Engineer: How does a small protein grip a patch where greasy side chains lie among charged and polar ones? The target is a sulfurtransferase from Pseudomonadota, and the design is a helical minibinder.

Target: MKAPNAIHRIRSGLLAATVLLLTAPAFAETEVGITTDMAEFEVRHGDELVTVTRDQDTFATIDLDYAQIARPCPPFCIQPMSLGPGVETLGELEFIDYLQQTTERDDLVIIDSRTPREYQRGTIPGAVNIPWDRLHFASGADPDDVRNVLTEDFGAIFDGDFYNFSRSKTLVLFCNGPWCGQSPTNIRTLTNLGYPAERIKWYRGGMQMWHAFGLTTVEGETDG

Starting binder: GLEEVRKIAKKLTEKEVRMGFAAAIEDRKYDEALIYLKELVRRLAKKKSFFQFMLIMLINAKKRAKDDKELSRKIQKLIELVRKEIKKIEAEE

Co-folded model of the target and the binder:
Amino acid sequence: MKAPNAIHRIRSGLLAATVLLLTAPAFAETEVGITTDMAEFEVRHGDELVTVTRDQDTFATIDLDYAQIARPCPPFCIQPMSLGPGVETLGELEFIDYLQQTTERDDLVIIDSRTPREYQRGTIPGAVNIPWDRLHFASGADPDDVRNVLTEDFGAIFDGDFYNFSRSKTLVLFCNGPWCGQSPTNIRTLTNLGYPAERIKWYRGGMQMWHAFGLTTVEGETDG
Amino acid sequence: GLEEVRKIAKKLTEKEVRMGFAAAIEDRKYDEALIYLKELVRRLAKKKSFFQFMLIMLINAKKRAKDDKELSRKIQKLIELVRKEIKKIEAEE
Repeated sequence: MKAPNAIHRIRSGLLAATVLLLTAPAFAETEVGITTDMAEFEVRHGDELVTVTRDQDTFATIDLDYAQIARPCPPFCIQPMSLGPGVETLGELEFIDYLQQTTERDDLVIIDSRTPREYQRGTIPGAVNIPWDRLHFASGADPDDVRNVLTEDFGAIFDGDFYNFSRSKTLVLFCNGPWCGQSPTNIRTLTNLGYPAERIKWYRGGMQMWHAFGLTTVEGETDG
Repeated sequence: GLEEVRKIAKKLTEKEVRMGFAAAIEDRKYDEALIYLKELVRRLAKKKSFFQFMLIMLINAKKRAKDDKELSRKIQKLIELVRKEIKKIEAEE
């Protein structure tokens, strides 16, 4: 027996098996990935980087806070796929793409339209809280606060009579789920004030679909 | 009717009248919005920021109604009343 066969089969197989066991299988085998090519991603939330993953327990079920299937309509009616011309509706992967961009972009805002209490209990990493009624004048919004949000947070320019939105930020809004009117109300309020529809995106699935996929949440900050 | 809206508006708080105005604009009920606006002009003297916000709402409502001549004319009447009130407030500053 020439050294090639014995040396290659015995020594090469042992070394290859050891290397494969230590490096490839453990690293590559996230049982519950986000896509076939993505197991996790990072998002900045406040001053922290948060790793977003899916729940790895394949027997886990949806959080009971999001398990309710029947709700009064109105106000919890199933929302249409489109909220109007120019407002792009996002699925989970398109929304995740915007989330990932927030680390490098200053002109993108992820908005949780839910109440401050809902936001504080758990939100999507990277989101700030602009509750549905904060900008809505028919719900009692303060015009000075609305101007401050539009100018200081969203980059509009106010000249006394008009908002110039020509360089305003892109807004990505979500709330509790496809039955939730909070983001649709925020979006309608914004477009009624002249915010460009093409700079508004709607994550229709919201917290319910986020939880249904077992994706990471964080507690919101108290000053929303 | 409009007469019922007039009766109700006089009994509402200032906040409720403001909310009624905004809801009327959202519902495209510009004749009702005029009633609420007249009430606000009487109550909100020197509240320039509220009238500026109403002006922005009305300008954008007019853009949305550009193809409806009747609605556009009603909205323009509201705009002119609000602009007059803002100028009055500014003249007193």

Analyst: Every structure and binding outcome here is a computer prediction, and none is measured. The binder has 93 residues, so all higher numbers mentioned belong to the target. Binder helix 2 lies against His136 through Gly140, while helix 4 spans Phe137, Pro143, the loop around Tyr163, and Leu193. Each trial modifies the best design so far, called the reference.

Engineer: What does L55H+M57K do? Leu55 rests against Asp161, and Met57 against Phe137.

Analyst: It gives a large predicted loss, with no reliable placement of the binder. Burying lysine's charge beside an aromatic ring is a plausible cause, though His55 may contribute.

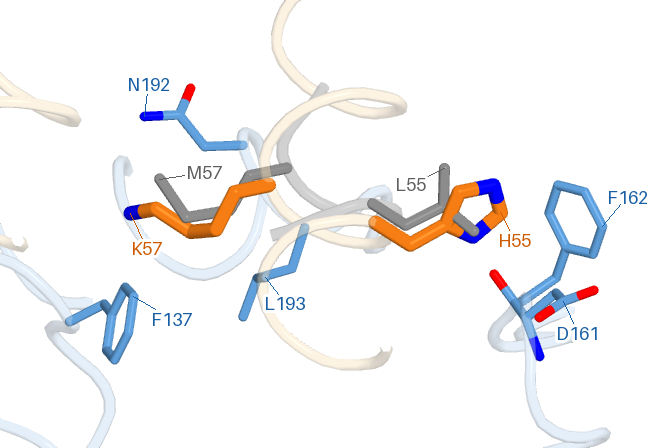
L55H+M57K overlaid on the earlier pose near Phe137 and Asp161, with old side chains gray, new ones orange and target residues blue. Dashes in these pictures mark polar contacts in a single prediction; the text goes by what most predictions agree on, which may be fewer bonds.

Engineer: And Q52R, at a glutamine that hydrogen-bonds to the Gly160 backbone?

Analyst: That is inferior by the score. Arg52 only grazes Gly160, and Met19 and Phe50 lose some packing. The longer side chain probably cannot reproduce glutamine's hydrogen-bond geometry.

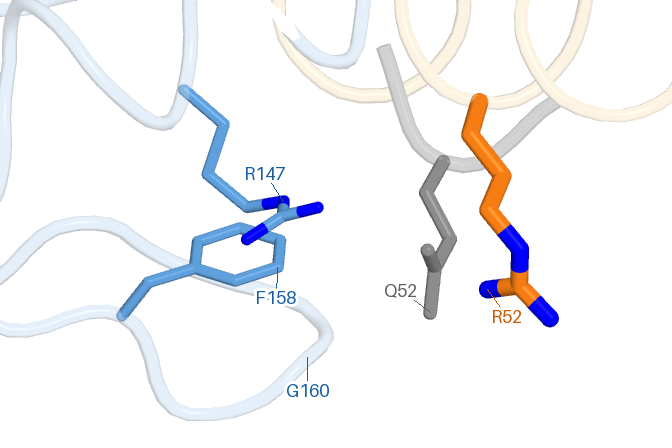
Q52R with Arg147, Phe158 and Gly160.

Engineer: What about F53K+N60K? Phe53 sits among Phe137, Pro143, Val146 and Leu193, while Asn60 touches Asn192 and bonds to the Leu193 backbone.

Analyst: The pair is predicted to be very damaging, and the bound arrangement becomes uncertain. Lysine may fit poorly among those nonpolar neighbors, but either mutation could be responsible.

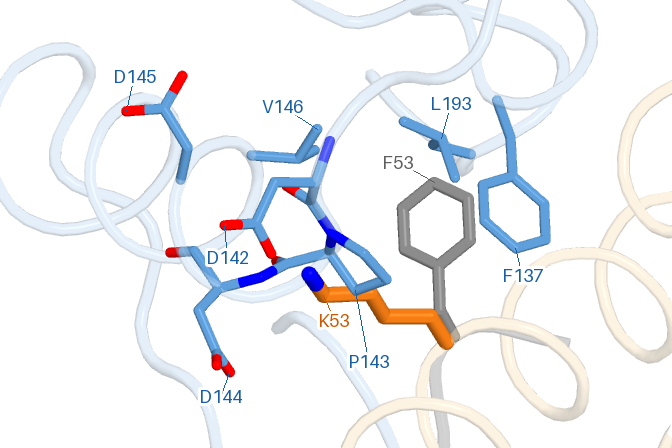
F53K overlaid on the earlier pose near Phe137, Pro143, Val146 and Leu193.

Engineer: Met19 lies along Ala138, Ser139 and Gly140. How does M19L fare?

Analyst: It is predicted to be tolerated, with no real change, so the reference stays. Leu19 merely brushes Ala138. Arg18 gains backbone hydrogen bonds to Phe137 and Ala141, while Ala22 leaves Phe137 and Glu26 leaves His136. These shifts may cancel out.

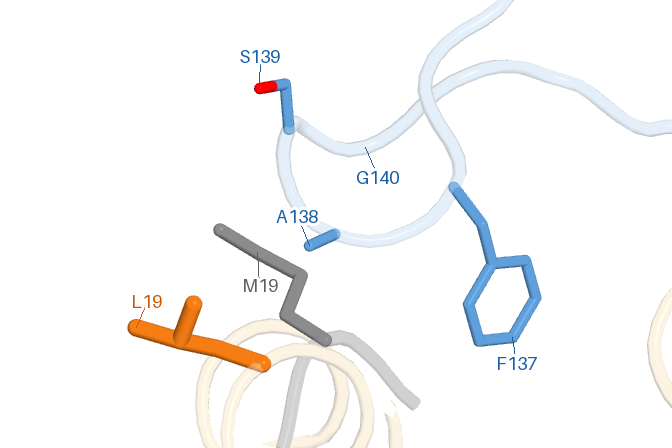
M19L with Ala138, Ser139 and Gly140.

Engineer: What comes of T13S+N60D+R64H? Thr13 has no lasting target contact, Asn60 bonds to the Leu193 backbone, and Arg64 bonds to Asn192.

Analyst: A predicted loss. Asp60 still touches Asn192, but both hydrogen bonds vanish, and neither Ser13 nor His64 engages the target. Aspartate cannot donate a hydrogen bond as asparagine does, which may be part of the cost.

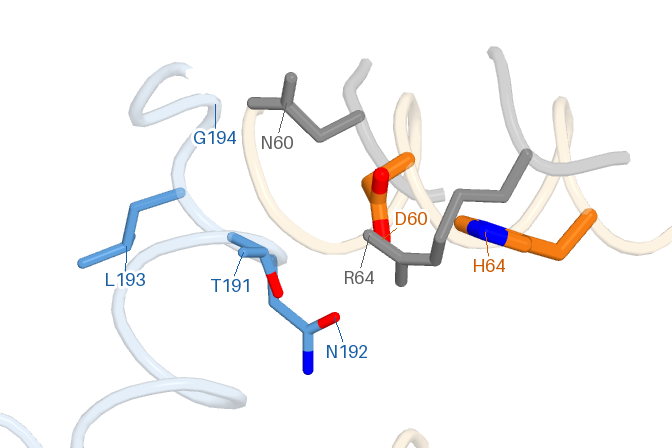
N60D+R64H with Asn192 and Leu193.

Engineer: Ser49 lightly touches Pro143, Asp144 and Arg147. What happens with S49Y?

Analyst: It is far inferior by the score. Tyr49 presses against all three and hydrogen-bonds to Arg147 and the Pro143 backbone, while Phe50 loses Phe137. The added contacts do not explain the result; perhaps the ring's bulk disturbs how the helix sits.

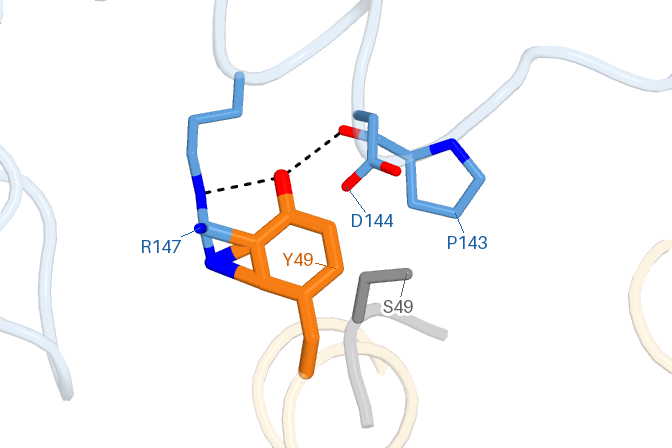
S49Y with Pro143, Asp144 and Arg147.

Engineer: And M19K+A23V? Met19 covers Ala138 through Gly140, and Ala23 just reaches Ala138.

Analyst: This is a predicted gain and becomes the reference. Lys19 keeps Ala138, and Val23 has no stable contact. Arg18 gains Gly140 and backbone bonds to Phe137 and Ala141, while Glu26 and Arg64 lose some packing. Arg18 made the same gains with M19L, so keeping Glu26's hydrogen bond may be the difference. Neither mutation can be credited alone.

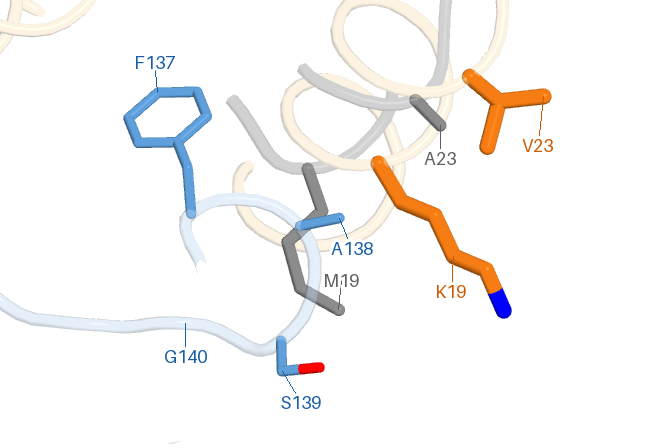
M19K+A23V with Phe137, Ala138, Ser139 and Gly140.

Engineer: How about R18D+F53I+R64N? Arg18 holds those backbone bonds, Phe53 sits in its nonpolar cluster, and Arg64 bonds to Asn192.

Analyst: The predicted loss is large. Asp18 and Asn64 disengage, and Ile53 retains only Pro143. A new bond from Asn60 to the Thr191 backbone apparently cannot offset thinner contact along both helices.

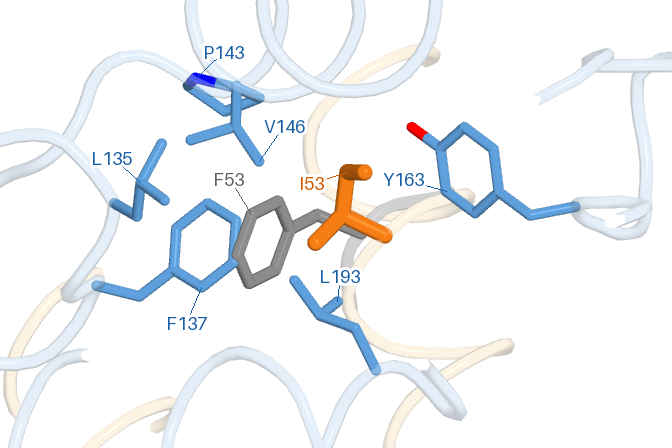
F53I with Phe137, Pro143, Val146 and Leu193.

Engineer: What does R18H+K19R+M57L give? Arg18 bonds to Phe137 and Ala141, Lys19 touches Ala138, and Met57 touches Phe137.

Analyst: It is predicted to be damaging. His18 loses hold of the target, Arg19 reaches Ala138 and Gly140, and Leu57 skims Asn192 and Leu193. Losing Arg18's bonds could matter, but the effects cannot be separated.

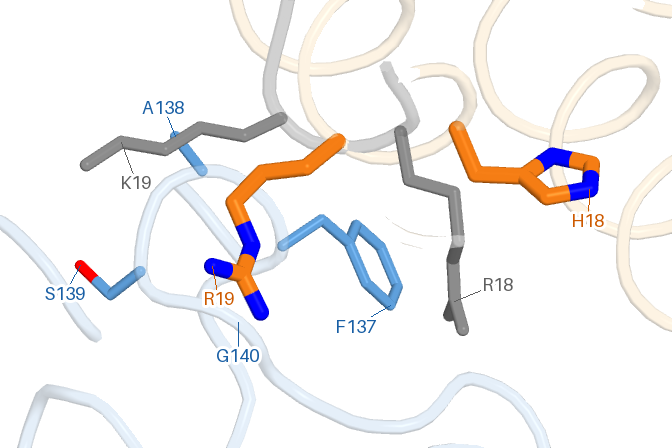
R18H+K19R near Phe137, Ala138 and Gly140, with the old binder overlaid on the new pose.

Engineer: Lys7, in helix 1, has no regular partner on the target. What about K7E?

Analyst: It is level by the score and is not kept. Glu7 finds no partner either, which probably explains why reversing the charge matters so little.

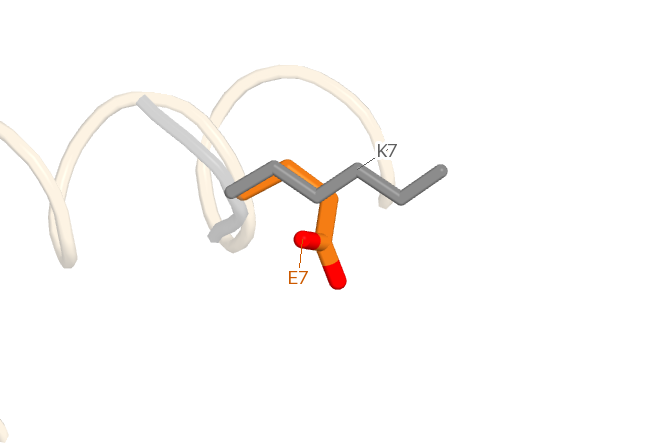
K7E, with no target residue near enough to show.

Engineer: And F53E, where the ring meets Phe137, Pro143, Val146 and Leu193?

Analyst: That brings a large predicted gain and a new reference. Glu53 still lies against Phe137 and Pro143, and adds a salt bridge to Arg147 plus packing and a hydrogen bond with Tyr163. In helix 2, Arg18 loses contacts while Lys19, Val23 and Glu26 gain some. Glutamate's carbon stem likely preserves enough packing while its carboxylate satisfies polar partners that phenylalanine cannot.

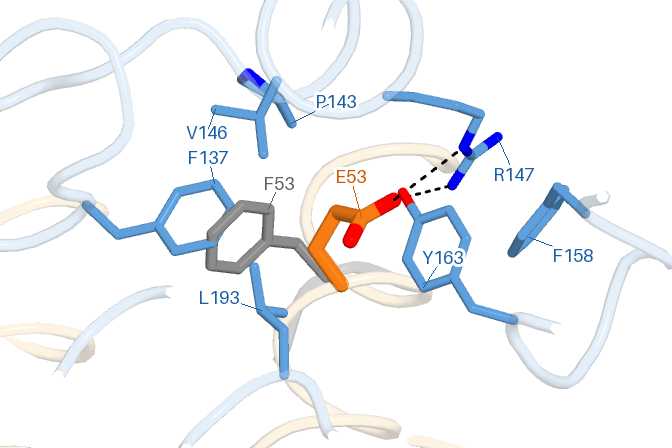
F53E with Phe137, Pro143, Arg147 and Tyr163.

Engineer: Met57 now nestles against Phe137 and Leu193. What does M57R do?

Analyst: It is predicted to be severely damaging, and no dependable pose emerges. This single mutation suggests that a long, charged side chain is unwelcome here, consistent with the earlier Lys57 variant.

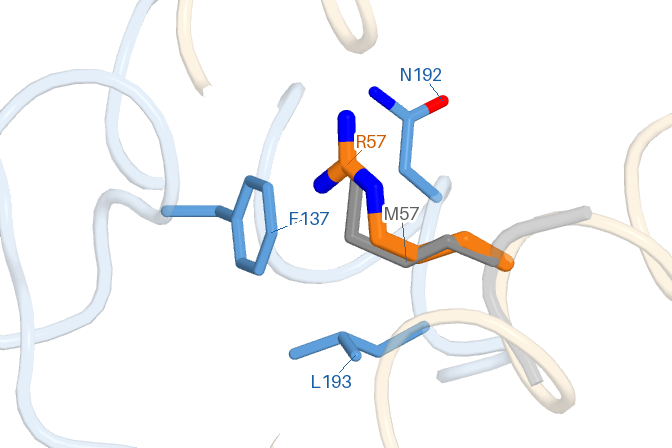
M57R with Phe137, Asn192 and Leu193.

Engineer: How does V23A+M57L+R64N compare? Val23 touches Ala138, Met57 meets Phe137 and Leu193, and Arg64 bonds to Asn192.

Analyst: It is superior by the score and becomes the reference. Leu57 fits against Phe137, Asn192 and Leu193, and Lys19 gains Gly140. The restored Ala23 grazes Ala138, and Asn64 is disengaged. Leucine's nonpolar fit may help, though it is not isolated. M57L and R64N each appeared in losing combinations, so context seems to matter.

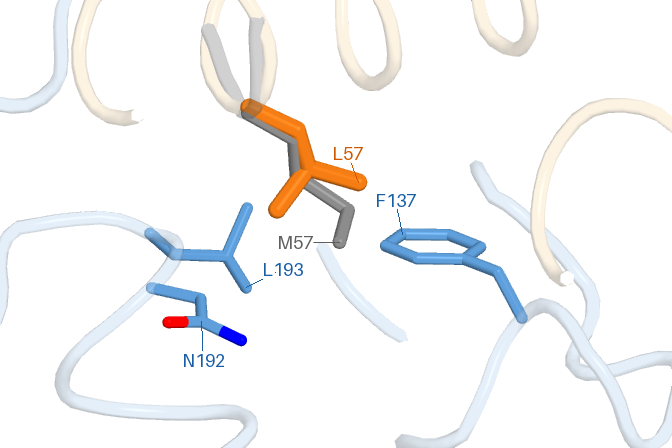
M57L with Phe137, Asn192 and Leu193.

Engineer: Ser49 now touches Pro143 and hydrogen-bonds to Asp144. What follows from S49W?

Analyst: A large predicted loss, with the binder's position unresolved. Together with the tyrosine result, this suggests too little room for a big ring.

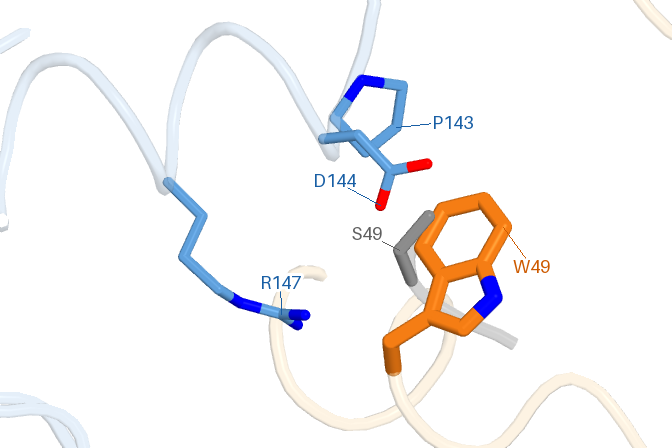
S49W with Pro143, Asp144 and Arg147.

Engineer: And A22K+L57H? Both old residues touch Phe137, and Leu57 also meets Asn192 and Leu193.

Analyst: By the score it is far inferior, and no trustworthy pose remains. Both mutations bring polar groups toward Phe137, which probably prefers nonpolar cover.

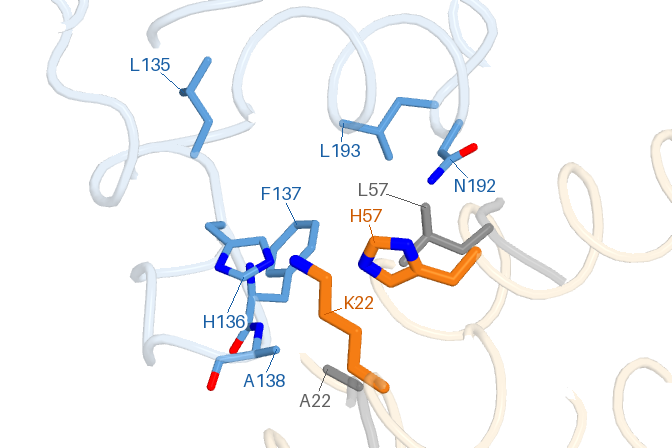
A22K+L57H overlaid on the earlier pose near Phe137, Asn192 and Leu193.

Engineer: What about E26N+E53W? Glu26 bonds to His136, and Glu53 pairs with Arg147 and Tyr163.

Analyst: This is predicted to be strongly damaging. Asn26 loses His136. Trp53 spreads across Leu135, His136, Phe137, Ala141, Pro143 and Val146, and helix 2 contacts rearrange. Broader packing apparently cannot replace the polar links of the two glutamates.

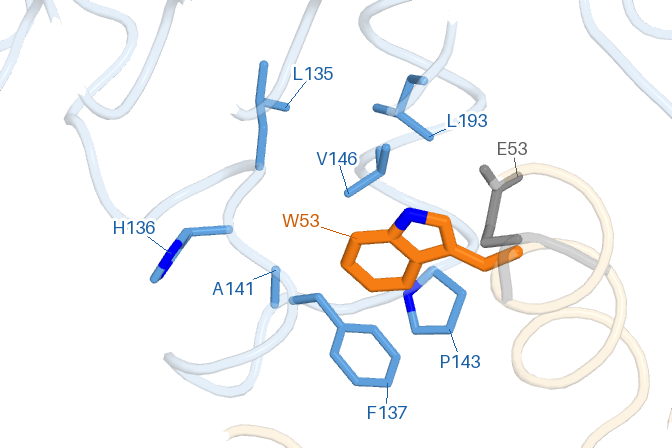
E53W with Leu135, His136, Phe137 and Pro143.

Engineer: And K15E+I59K+K63R? Ile59 brushes Asp161, while Lys15 and Lys63 have no persistent contacts.

Analyst: It is predicted to be tolerated, without a gain, so the reference stands. Lys59 hydrogen-bonds to the Asp161 backbone, and Glu15 and Arg63 stay unengaged. A bond at the rim may add little because water competes for it.

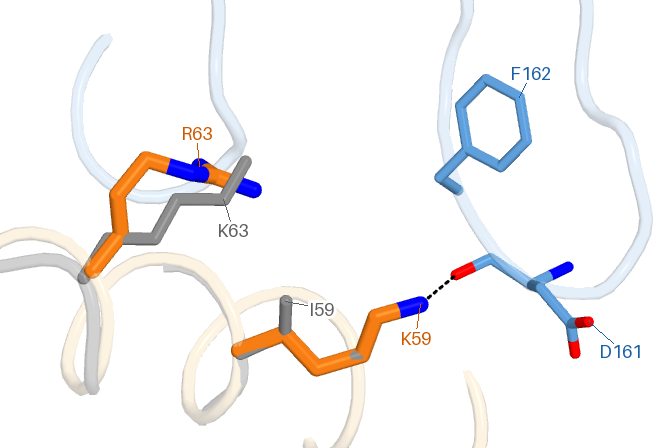
I59K+K63R with Asp161 and Phe162.

Engineer: Which design is best overall?

Analyst: The one carrying M19K+F53E+M57L+R64N. It is far superior to the start by the score, and its interface is predicted with confidence.

Final binder: GLEEVRKIAKKLTEKEVRKGFAAAIEDRKYDEALIYLKELVRRLAKKKSFFQEMLILLINAKKNAKDDKELSRKIQKLIELVRKEIKKIEAEE

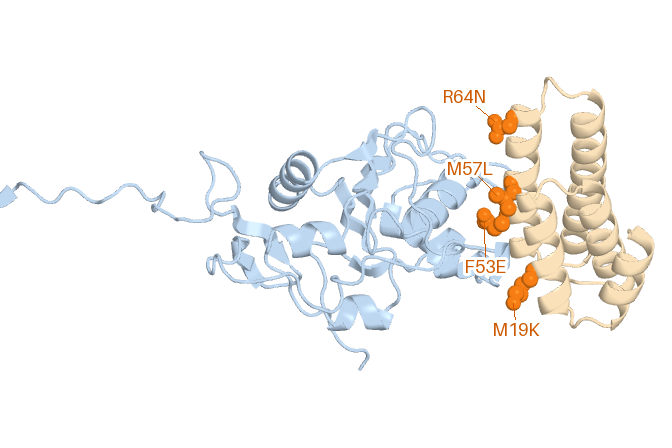
The final complex, with the target pale blue, the binder pale orange and side chains that differ from the start as orange spheres.

Engineer: What does this target want from a binder?

Analyst: The predictions favor a nonpolar center bordered by matched polar partners. Ala22, Met54 and Leu57 cover Phe137, while Ile56 lies against Phe158, Phe162, Tyr163 and Leu193. Position 57 suits leucine or methionine. The clearest single preference is glutamate at 53, linking to Arg147 and Tyr163.

Around that center, the favored design has a small serine at 49 bonding to Asp144, Lys47 forming a salt bridge with the same aspartate, Gln52 bonding to Arg147, and Asn60 bonding to the Asn192 backbone. On helix 2, Glu26 holds His136 and Lys19 runs along Ala138 through Gly140, though neither is tested alone.

The predictions disfavor large rings at 49 and arginine at 52 or 57. Combined mutations also caution against lysine or histidine facing Phe137, and against lysine, isoleucine or tryptophan at 53. Extra contacts alone do not ensure better predicted binding, since a side chain's size and polarity must also suit its neighbors.